Stepwise replacements in a nanobody designed against ClpS

The target is the ATP-dependent Clp protease adapter protein ClpS from Paracoccaceae.

Target sequence: MSEKVVLLPKTATRSAPARPALHRVLLVNDDFTPRDFVVTVLGAVFRMGPERARGVMLTAHRRGCCVVAVFTREVAETKAGQATAMGTRAGYPLRFTTEPEC

Starting nanobody, numbered sequentially along the chain: DVQLVESGGGSVQAGGSLRLSCAASGKIVFIFAMGWFRQAPGKEREGVAAGIRYSSRTYYADSVKGRFTVSLDNAENTVYLQMNSLKPEDTALYYCAAEVVGFPGEWEAELVDYWGQGTQVTVSS

The predicted pose of the binder on its target:
Amino acid sequence: MSEKVVLLPKTATRSAPARPALHRVLLVNDDFTPRDFVVTVLGAVFRMGPERARGVMLTAHRRGCCVVAVFTREVAETKAGQATAMGTRAGYPLRFTTEPEC
Amino acid sequence: DVQLVESGGGSVQAGGSLRLSCAASGKIVFIFAMGWFRQAPGKEREGVAAGIRYSSRTYYADSVKGRFTVSLDNAENTVYLQMNSLKPEDTALYYCAAEVVGFPGEWEAELVDYWGQGTQVTVSS
Repeated sequence: MSEKVVLLPKTATRSAPARPALHRVLLVNDDFTPRDFVVTVLGAVFRMGPERARGVMLTAHRRGCCVVAVFTREVAETKAGQATAMGTRAGYPLRFTTEPEC
Repeated sequence: DVQLVESGGGSVQAGGSLRLSCAASGKIVFIFAMGWFRQAPGKEREGVAAGIRYSSRTYYADSVKGRFTVSLDNAENTVYLQMNSLKPEDTALYYCAAEVVGFPGEWEAELVDYWGQGTQVTVSS
């Protein structure tokens, strides 16, 4: 009894499967979204503590944007869209974008 | 976890007023929205009113607009529902609700992460 060959990719010896492409999620600075609201979103969507969230916001303010997290492409797009949608529902121009890590 | 405790329910005659309140405790920092649903006997639970934390945005069911006012006290993590000009059809079990992660939409039961136990409001004719 062995593992199914189809589910175990042992056909290529030292050749490893390509790694999933990673994408970063970026908080884009804006001057209208209240800081406490941004902290709420960062905590809810990215499980970020309040102190780290404030650091992310400071960096975004200084540099225009700040990396929040890194995921596979599909997860990064989903979480960025979710966080952006929370801002839209609250009436703010809050925006999260994604881009390839490399 | 988040715990929600409602108060303020009771019985009034038509035309009267009641004020509901709901205090949140626990992991409240990440609550996105708080508000109210209601369920009358034999009917589906319906959204009544909600507010979004740190925002002036609110939701009201059409049947309560102009009569009910929702407000959030972000410092006390408490949501209120001021119910004026009450009608017998407002009789229901009123539930406090909290949404942690917001999705597109308004105030829908599918989006609620935490529910209170409910407080009865009875409006007699």

All structures here are models, and every effect on binding is a prediction drawn from them rather than a measurement.

The first step is Pro104Gln, in CDR3 of the nanobody, and predicted binding is essentially unchanged. The proline rests against target Ala85, whereas glutamine only grazes Ala85 and Arg89, and binder Val101 loses touch with target Gln82. The rigid proline ring therefore seems dispensable, but glutamine offers no advantage. The starting design remains the incumbent, the best design so far and the basis for the next step.

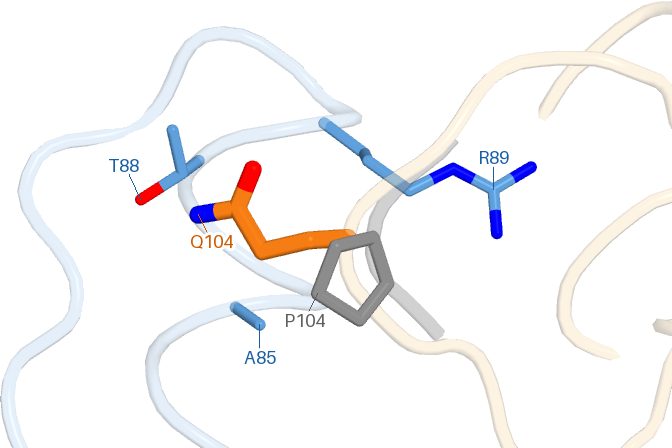
Pro104Gln beside target Ala85, Thr88 and Arg89, with the old side chain in gray, the new one in orange and target residues in blue. In every panel, a dashed line is a polar contact in that particular model; a bond that most other predictions lack is treated as absent in the text.

Val100Trp/Gly105Asp, both in CDR3, is predicted to be harmful. Valine scarcely reaches target Ala44 and Met86, while tryptophan lies against Ala44 and hydrogen bonds to its backbone. At binder position 105, however, the backbone hydrogen bond to target Arg89 disappears, and the aspartate forms no salt bridge in its place. Either replacement could be responsible, and neither is kept.

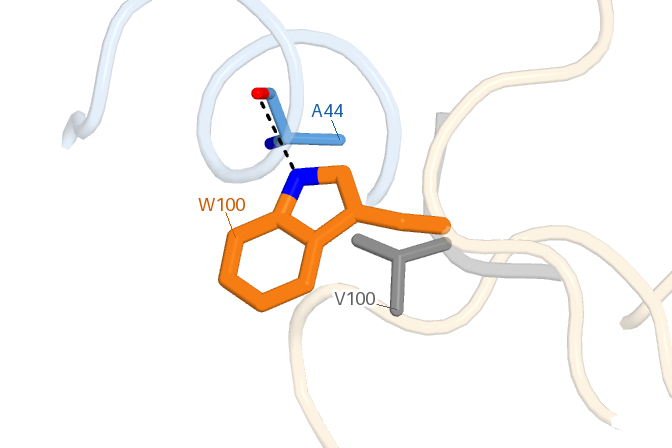
Val100Trp next to target Ala44.

With Arg53Asn/Glu106Arg, predicted binding is greatly reduced, and the model cannot place the nanobody reliably. In the incumbent, Arg53 of CDR2 just brushes target Phe37, and Glu106 of CDR3 hydrogen bonds through its backbone to target Arg89. Turning a negative charge into a positive one near that arginine may be unfavorable, although the change at 53 could also matter. The pair is discarded.

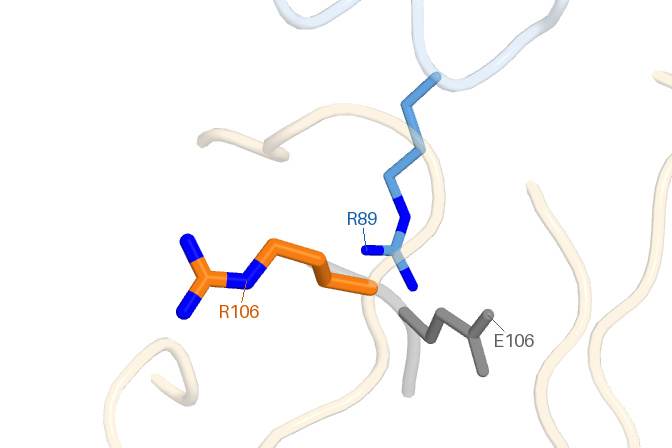
Glu106Arg near target Arg89.

Tyr54Ser, in CDR2, is predicted to destabilize the complex severely, leaving no dependable binding orientation. The tyrosine lies against Asp36 and Phe37 on a target helix, and its backbone hydrogen bonds to target Tyr92. Serine has the same backbone atoms but covers far less surface, so the ring's packing is probably what is missed. Tyrosine stays.

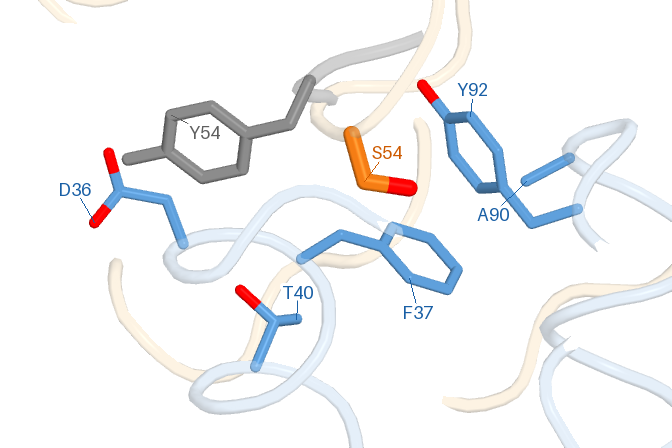
Tyr54Ser laid onto the incumbent's pose, among target Asp36, Phe37, Thr40, Ala90 and Tyr92.

The variant Val29Phe/Gly105Arg is more likely to bind, by the model. In CDR1, valine hardly reaches target Thr40 and Pro50, but phenylalanine spreads across Val39, Gly43, Gly49 and Pro50. Glycines leave the backbone exposed, offering a surface well suited to a flat ring. In CDR3, Arg105 gives up the glycine's backbone hydrogen bond to target Arg89. Binder Val100 also settles against target Ala44, while Pro104 leaves target Ala85. The ring is the more plausible source of the gain, though this step cannot separate the replacements. Both enter the new incumbent.

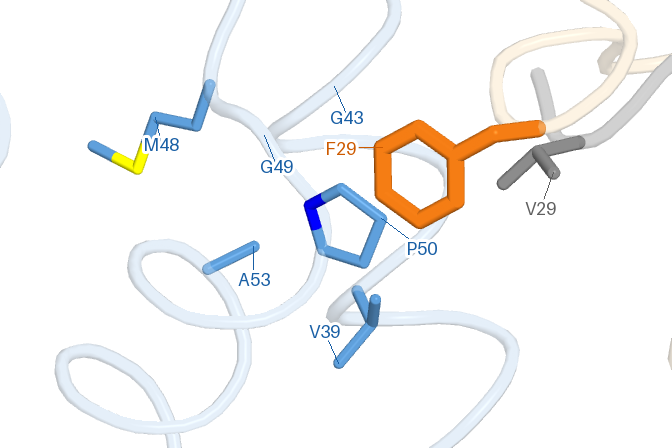
Val29Phe with target Val39, Gly43, Gly49 and Pro50.

Ile52Thr/Val101Trp is predicted to be very harmful, and its position on the target is uncertain. Ile52 of CDR2 had lain against target Arg89 and Ala90, and Val101 of CDR3 against target Gln82. Threonine offers less nonpolar surface than isoleucine, and tryptophan may be too large for the valine's space. Both are rejected.

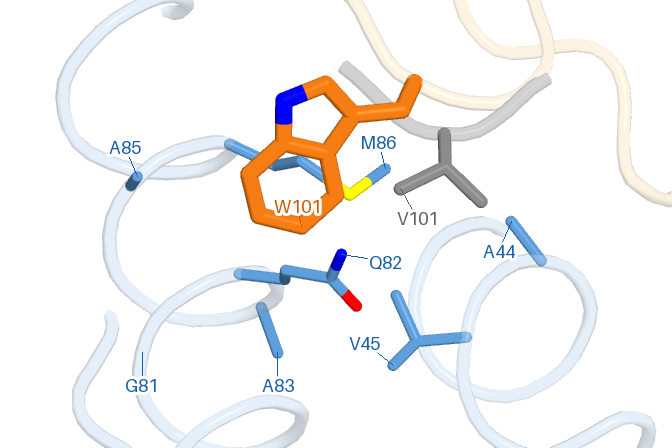
Val101Trp laid onto the incumbent's pose, near target Ala44, Val45, Gln82, Ala85 and Met86.

Predicted binding is improved by Phe30Asn/Phe103Gly. Asn30 in CDR1 meets target Gly43 and Ala44 just as phenylalanine did, and Gly103 in CDR3 retains the backbone hydrogen bond to target Arg89, so neither ring appears necessary. Binder Phe29 gains a backbone hydrogen bond to target Thr40 while slipping away from Val39. Removing the bulky groups may let the loops sit more comfortably. The pair is carried forward in the new incumbent.

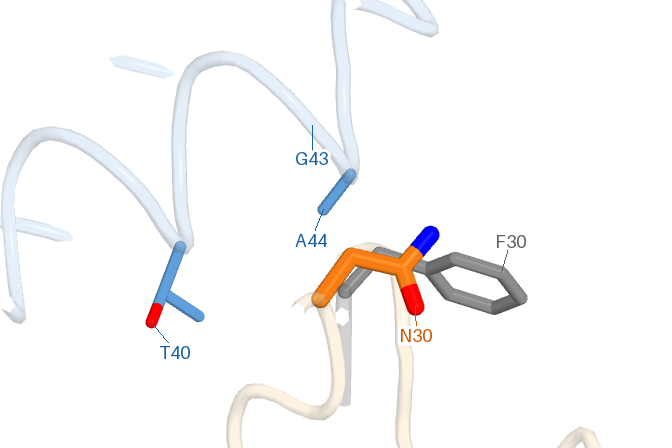
Phe30Asn beside target Thr40, Gly43 and Ala44.

Arg57Met/Gly102Asp makes the nanobody much less likely to bind, by the model. Methionine preserves the contact between CDR2 position 57 and target Ala90. In CDR3, where Gly102 only skimmed target Met86 and Arg89, aspartate presses against both and forms a salt bridge with the arginine. Binder Gly103, however, loses its backbone hydrogen bond to that arginine. A side chain at 102 may disturb the loop, though the loss of Arg57 could contribute. An added salt bridge does not guarantee a gain, and the incumbent stands.

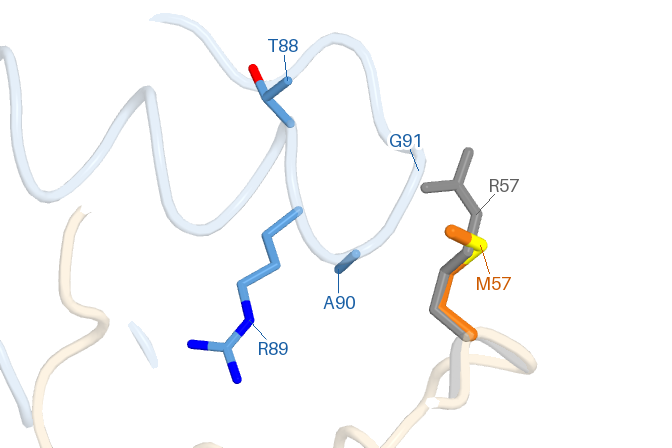
Arg57Met beside target Thr88, Arg89, Ala90 and Gly91.

Asn30Thr/Ser55Leu is predicted to destabilize the complex strongly, and no trustworthy arrangement emerges. Asn30 had touched target Gly43 and Ala44. Ser55 of CDR2 had nestled against target Ala90 and Tyr92, hydrogen bonding to the Ala90 backbone. Leucine has no hydroxyl for that bond and needs more room, making it the likelier cause, although threonine is not tested alone. Neither is retained.

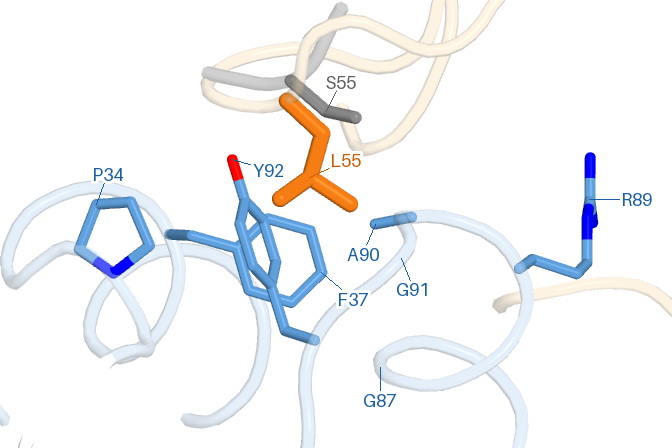
Ser55Leu laid onto the incumbent's pose, near target Phe37, Ala90, Gly91 and Tyr92.

For Phe29Leu/Glu106Ser, predicted binding is reduced. Leucine loses the ring's contacts with target Gly43, Gly49 and Pro50, and the backbone hydrogen bond to Thr40 fades to a faint touch. Binder Glu106, only marginally in contact with target Arg89 in this incumbent, becomes a serine with no lasting contact. The larger structural loss is at 29, suggesting that hydrophobicity alone cannot substitute for the ring. The pair is dropped.

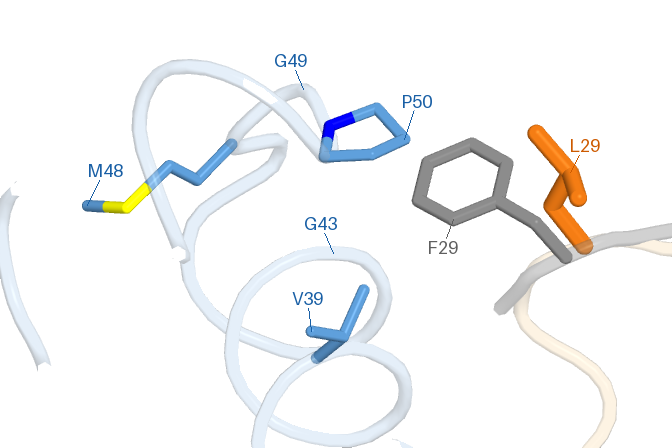
Phe29Leu with target Val39, Gly43, Gly49 and Pro50.

Arg105Gly, which restores the original CDR3 residue, is predicted to be harmless but no help. The arginine had only brushed target Arg89, and with glycine the backbones of binder residues 105 and 106 both hydrogen bond to it. These bonds bring no clear gain. The result also supports Phe29 as the source of the earlier improvement from Val29Phe/Gly105Arg. The incumbent keeps Arg105.

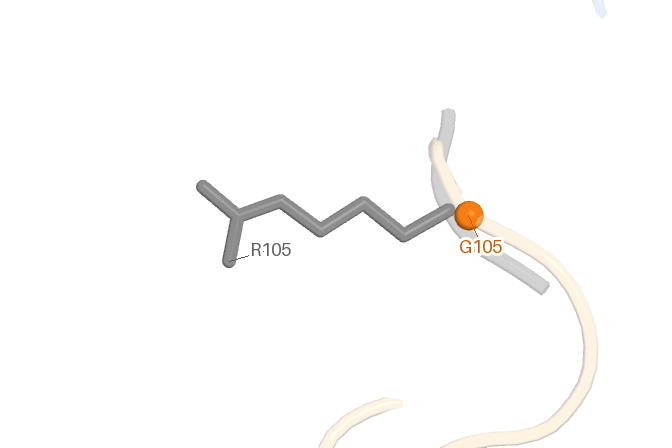
Arg105Gly, with no target residue close enough to be drawn.

Phe32Leu/Gly102Ile greatly reduces predicted binding, and the model finds no convincing way to seat the nanobody. Phe32 of CDR1 had bridged target Phe37, Met86 and Arg89, a span that leucine may be too small to fill. Isoleucine adds a branched side chain where the binder's glycine lay near target Met86 and Arg89. Crowding at 102 would fit the aspartate result too, but neither replacement there is made alone. The incumbent is retained.

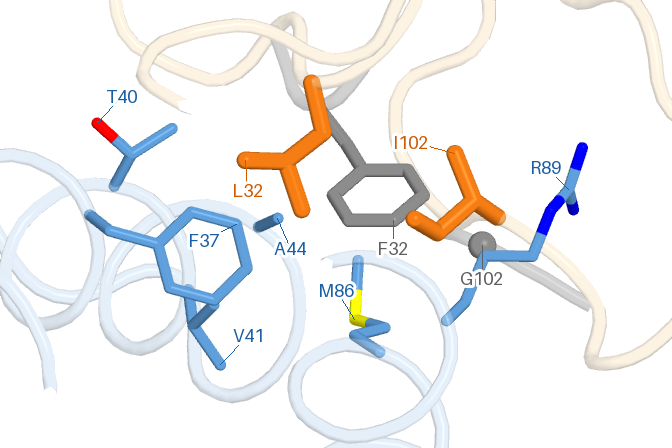
Phe32Leu/Gly102Ile among target Phe37, Thr40, Ala44, Met86 and Arg89.

Leu111Gln, in CDR3, is predicted to be helpful. Leucine has no persistent contact with the target, while glutamine lightly touches target Arg89, and binder Val101 regains contact with target Gln82. These small changes do not fully explain the gain, although a polar amide may suit the arginine's surroundings better. This variant becomes the incumbent.

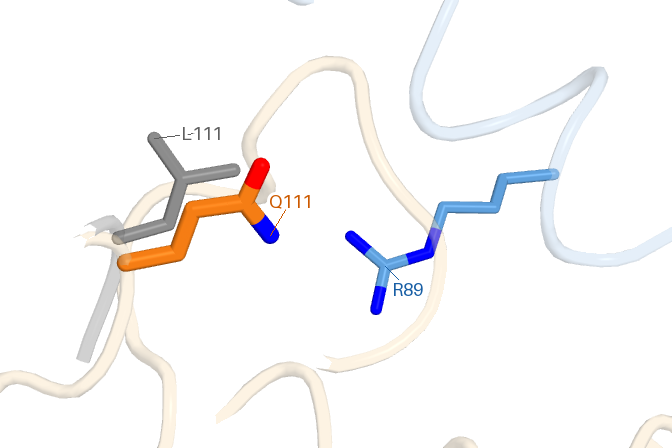
Leu111Gln near target Arg89.

Phe29Tyr/Tyr54Leu is predicted to destabilize the complex. In the incumbent, Phe29 covers target Val39, Gly43, Gly49 and Pro50 and makes its backbone hydrogen bond to Thr40. Tyrosine keeps only Pro50, perhaps because its hydroxyl fits poorly and displaces the ring. Binder Leu54 preserves the contacts with target Asp36 and Phe37 and the backbone hydrogen bond to Tyr92. The lost contacts point to position 29, without clearing the leucine. Neither replacement is adopted.

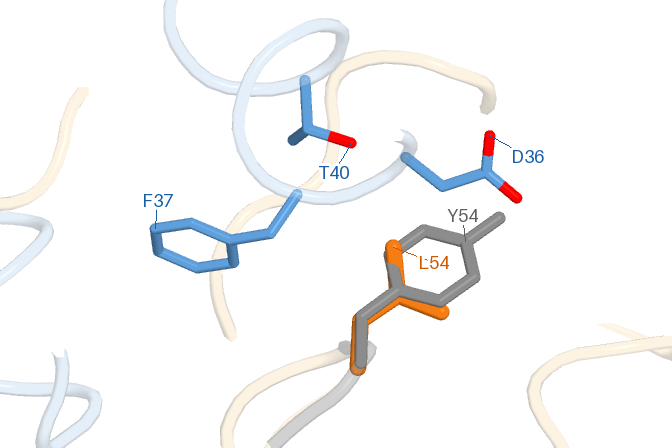
Tyr54Leu beside target Asp36, Phe37 and Thr40.

With Ile31Arg, in CDR1, the nanobody is far less likely to bind, by the model, which no longer settles on a reliable complex. Isoleucine makes only slight contact with target Thr40, so lost contacts explain little. A long, charged side chain may be hard to accommodate here, or isoleucine may support the shape of the loop. Ile31 stays.

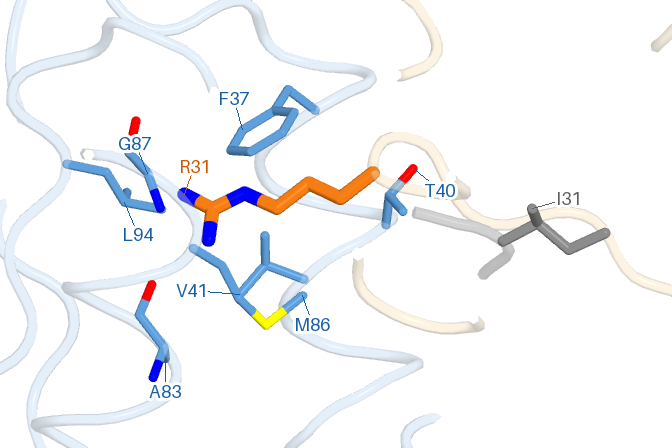
Ile31Arg laid onto the incumbent's pose, near target Phe37, Thr40, Val41, Met86 and Leu94.

Asn30Ser/Val100Trp is predicted to be harmful. Ser30 still meets target Gly43 and Ala44, and Trp100 meets Ala44 as valine did, but binder Phe29 loses target Gly43 and Gly49. The cost may therefore be indirect, through a shift of that ring. Both variants containing Trp100 fare worse, which casts suspicion on it without isolating it. The incumbent is unchanged.

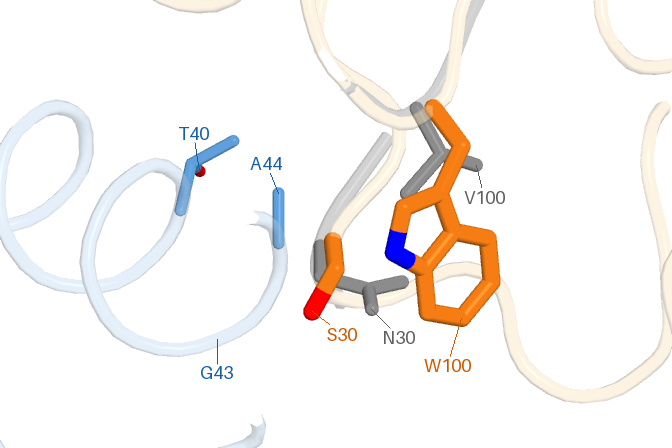
Asn30Ser/Val100Trp beside target Thr40, Gly43 and Ala44.

The best design overall is thus Val29Phe/Phe30Asn/Phe103Gly/Gly105Arg/Leu111Gln. Its predicted binding is greatly improved over the start, and its interface is modeled with confidence.

Final nanobody: DVQLVESGGGSVQAGGSLRLSCAASGKIFNIFAMGWFRQAPGKEREGVAAGIRYSSRTYYADSVKGRFTVSLDNAENTVYLQMNSLKPEDTALYYCAAEVVGGPREWEAEQVDYWGQGTQVTVSS

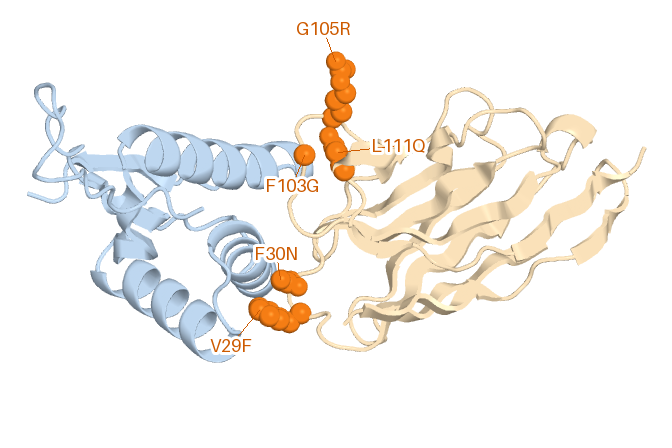
The whole final complex, with the target in pale blue, the nanobody in pale orange and side chains that differ from the start as orange spheres.

The predictions favor a binder that covers the target's helical surface with well-fitted nonpolar groups and surrounds target Arg89 with polar ones. In CDR1, they favor phenylalanine at 29, over valine, leucine or tyrosine, for the patch formed by target Val39, Gly43, Gly49 and Pro50. Phe32 spans target Phe37, Met86 and Arg89, while asparagine suffices at 30. In CDR2, they favor a large side chain at 54, preferably tyrosine, against target Asp36 and Phe37. Nonpolar Ile52, the small hydroxyl-bearing Ser55 and Arg57 gather around target Ala90.

In CDR3, Glu99 forms a salt bridge with target Arg89, and the backbones of residues 103, 105 and 106 hydrogen bond to it in the final model. Glycine serves at 103, either glycine or arginine at 105, and glutamine is favored over leucine at 111. Compact valines at 100 and 101 meet target Ala44, with Val101 also reaching Gln82.

The clearest replacements to avoid, by these predictions, are arginine at binder position 31 and serine at 54. On the less certain evidence of paired replacements, the predictions also disfavor tryptophan at 100 or 101, a side chain at 102, leucine at 32 or 55, and a positive charge at 106.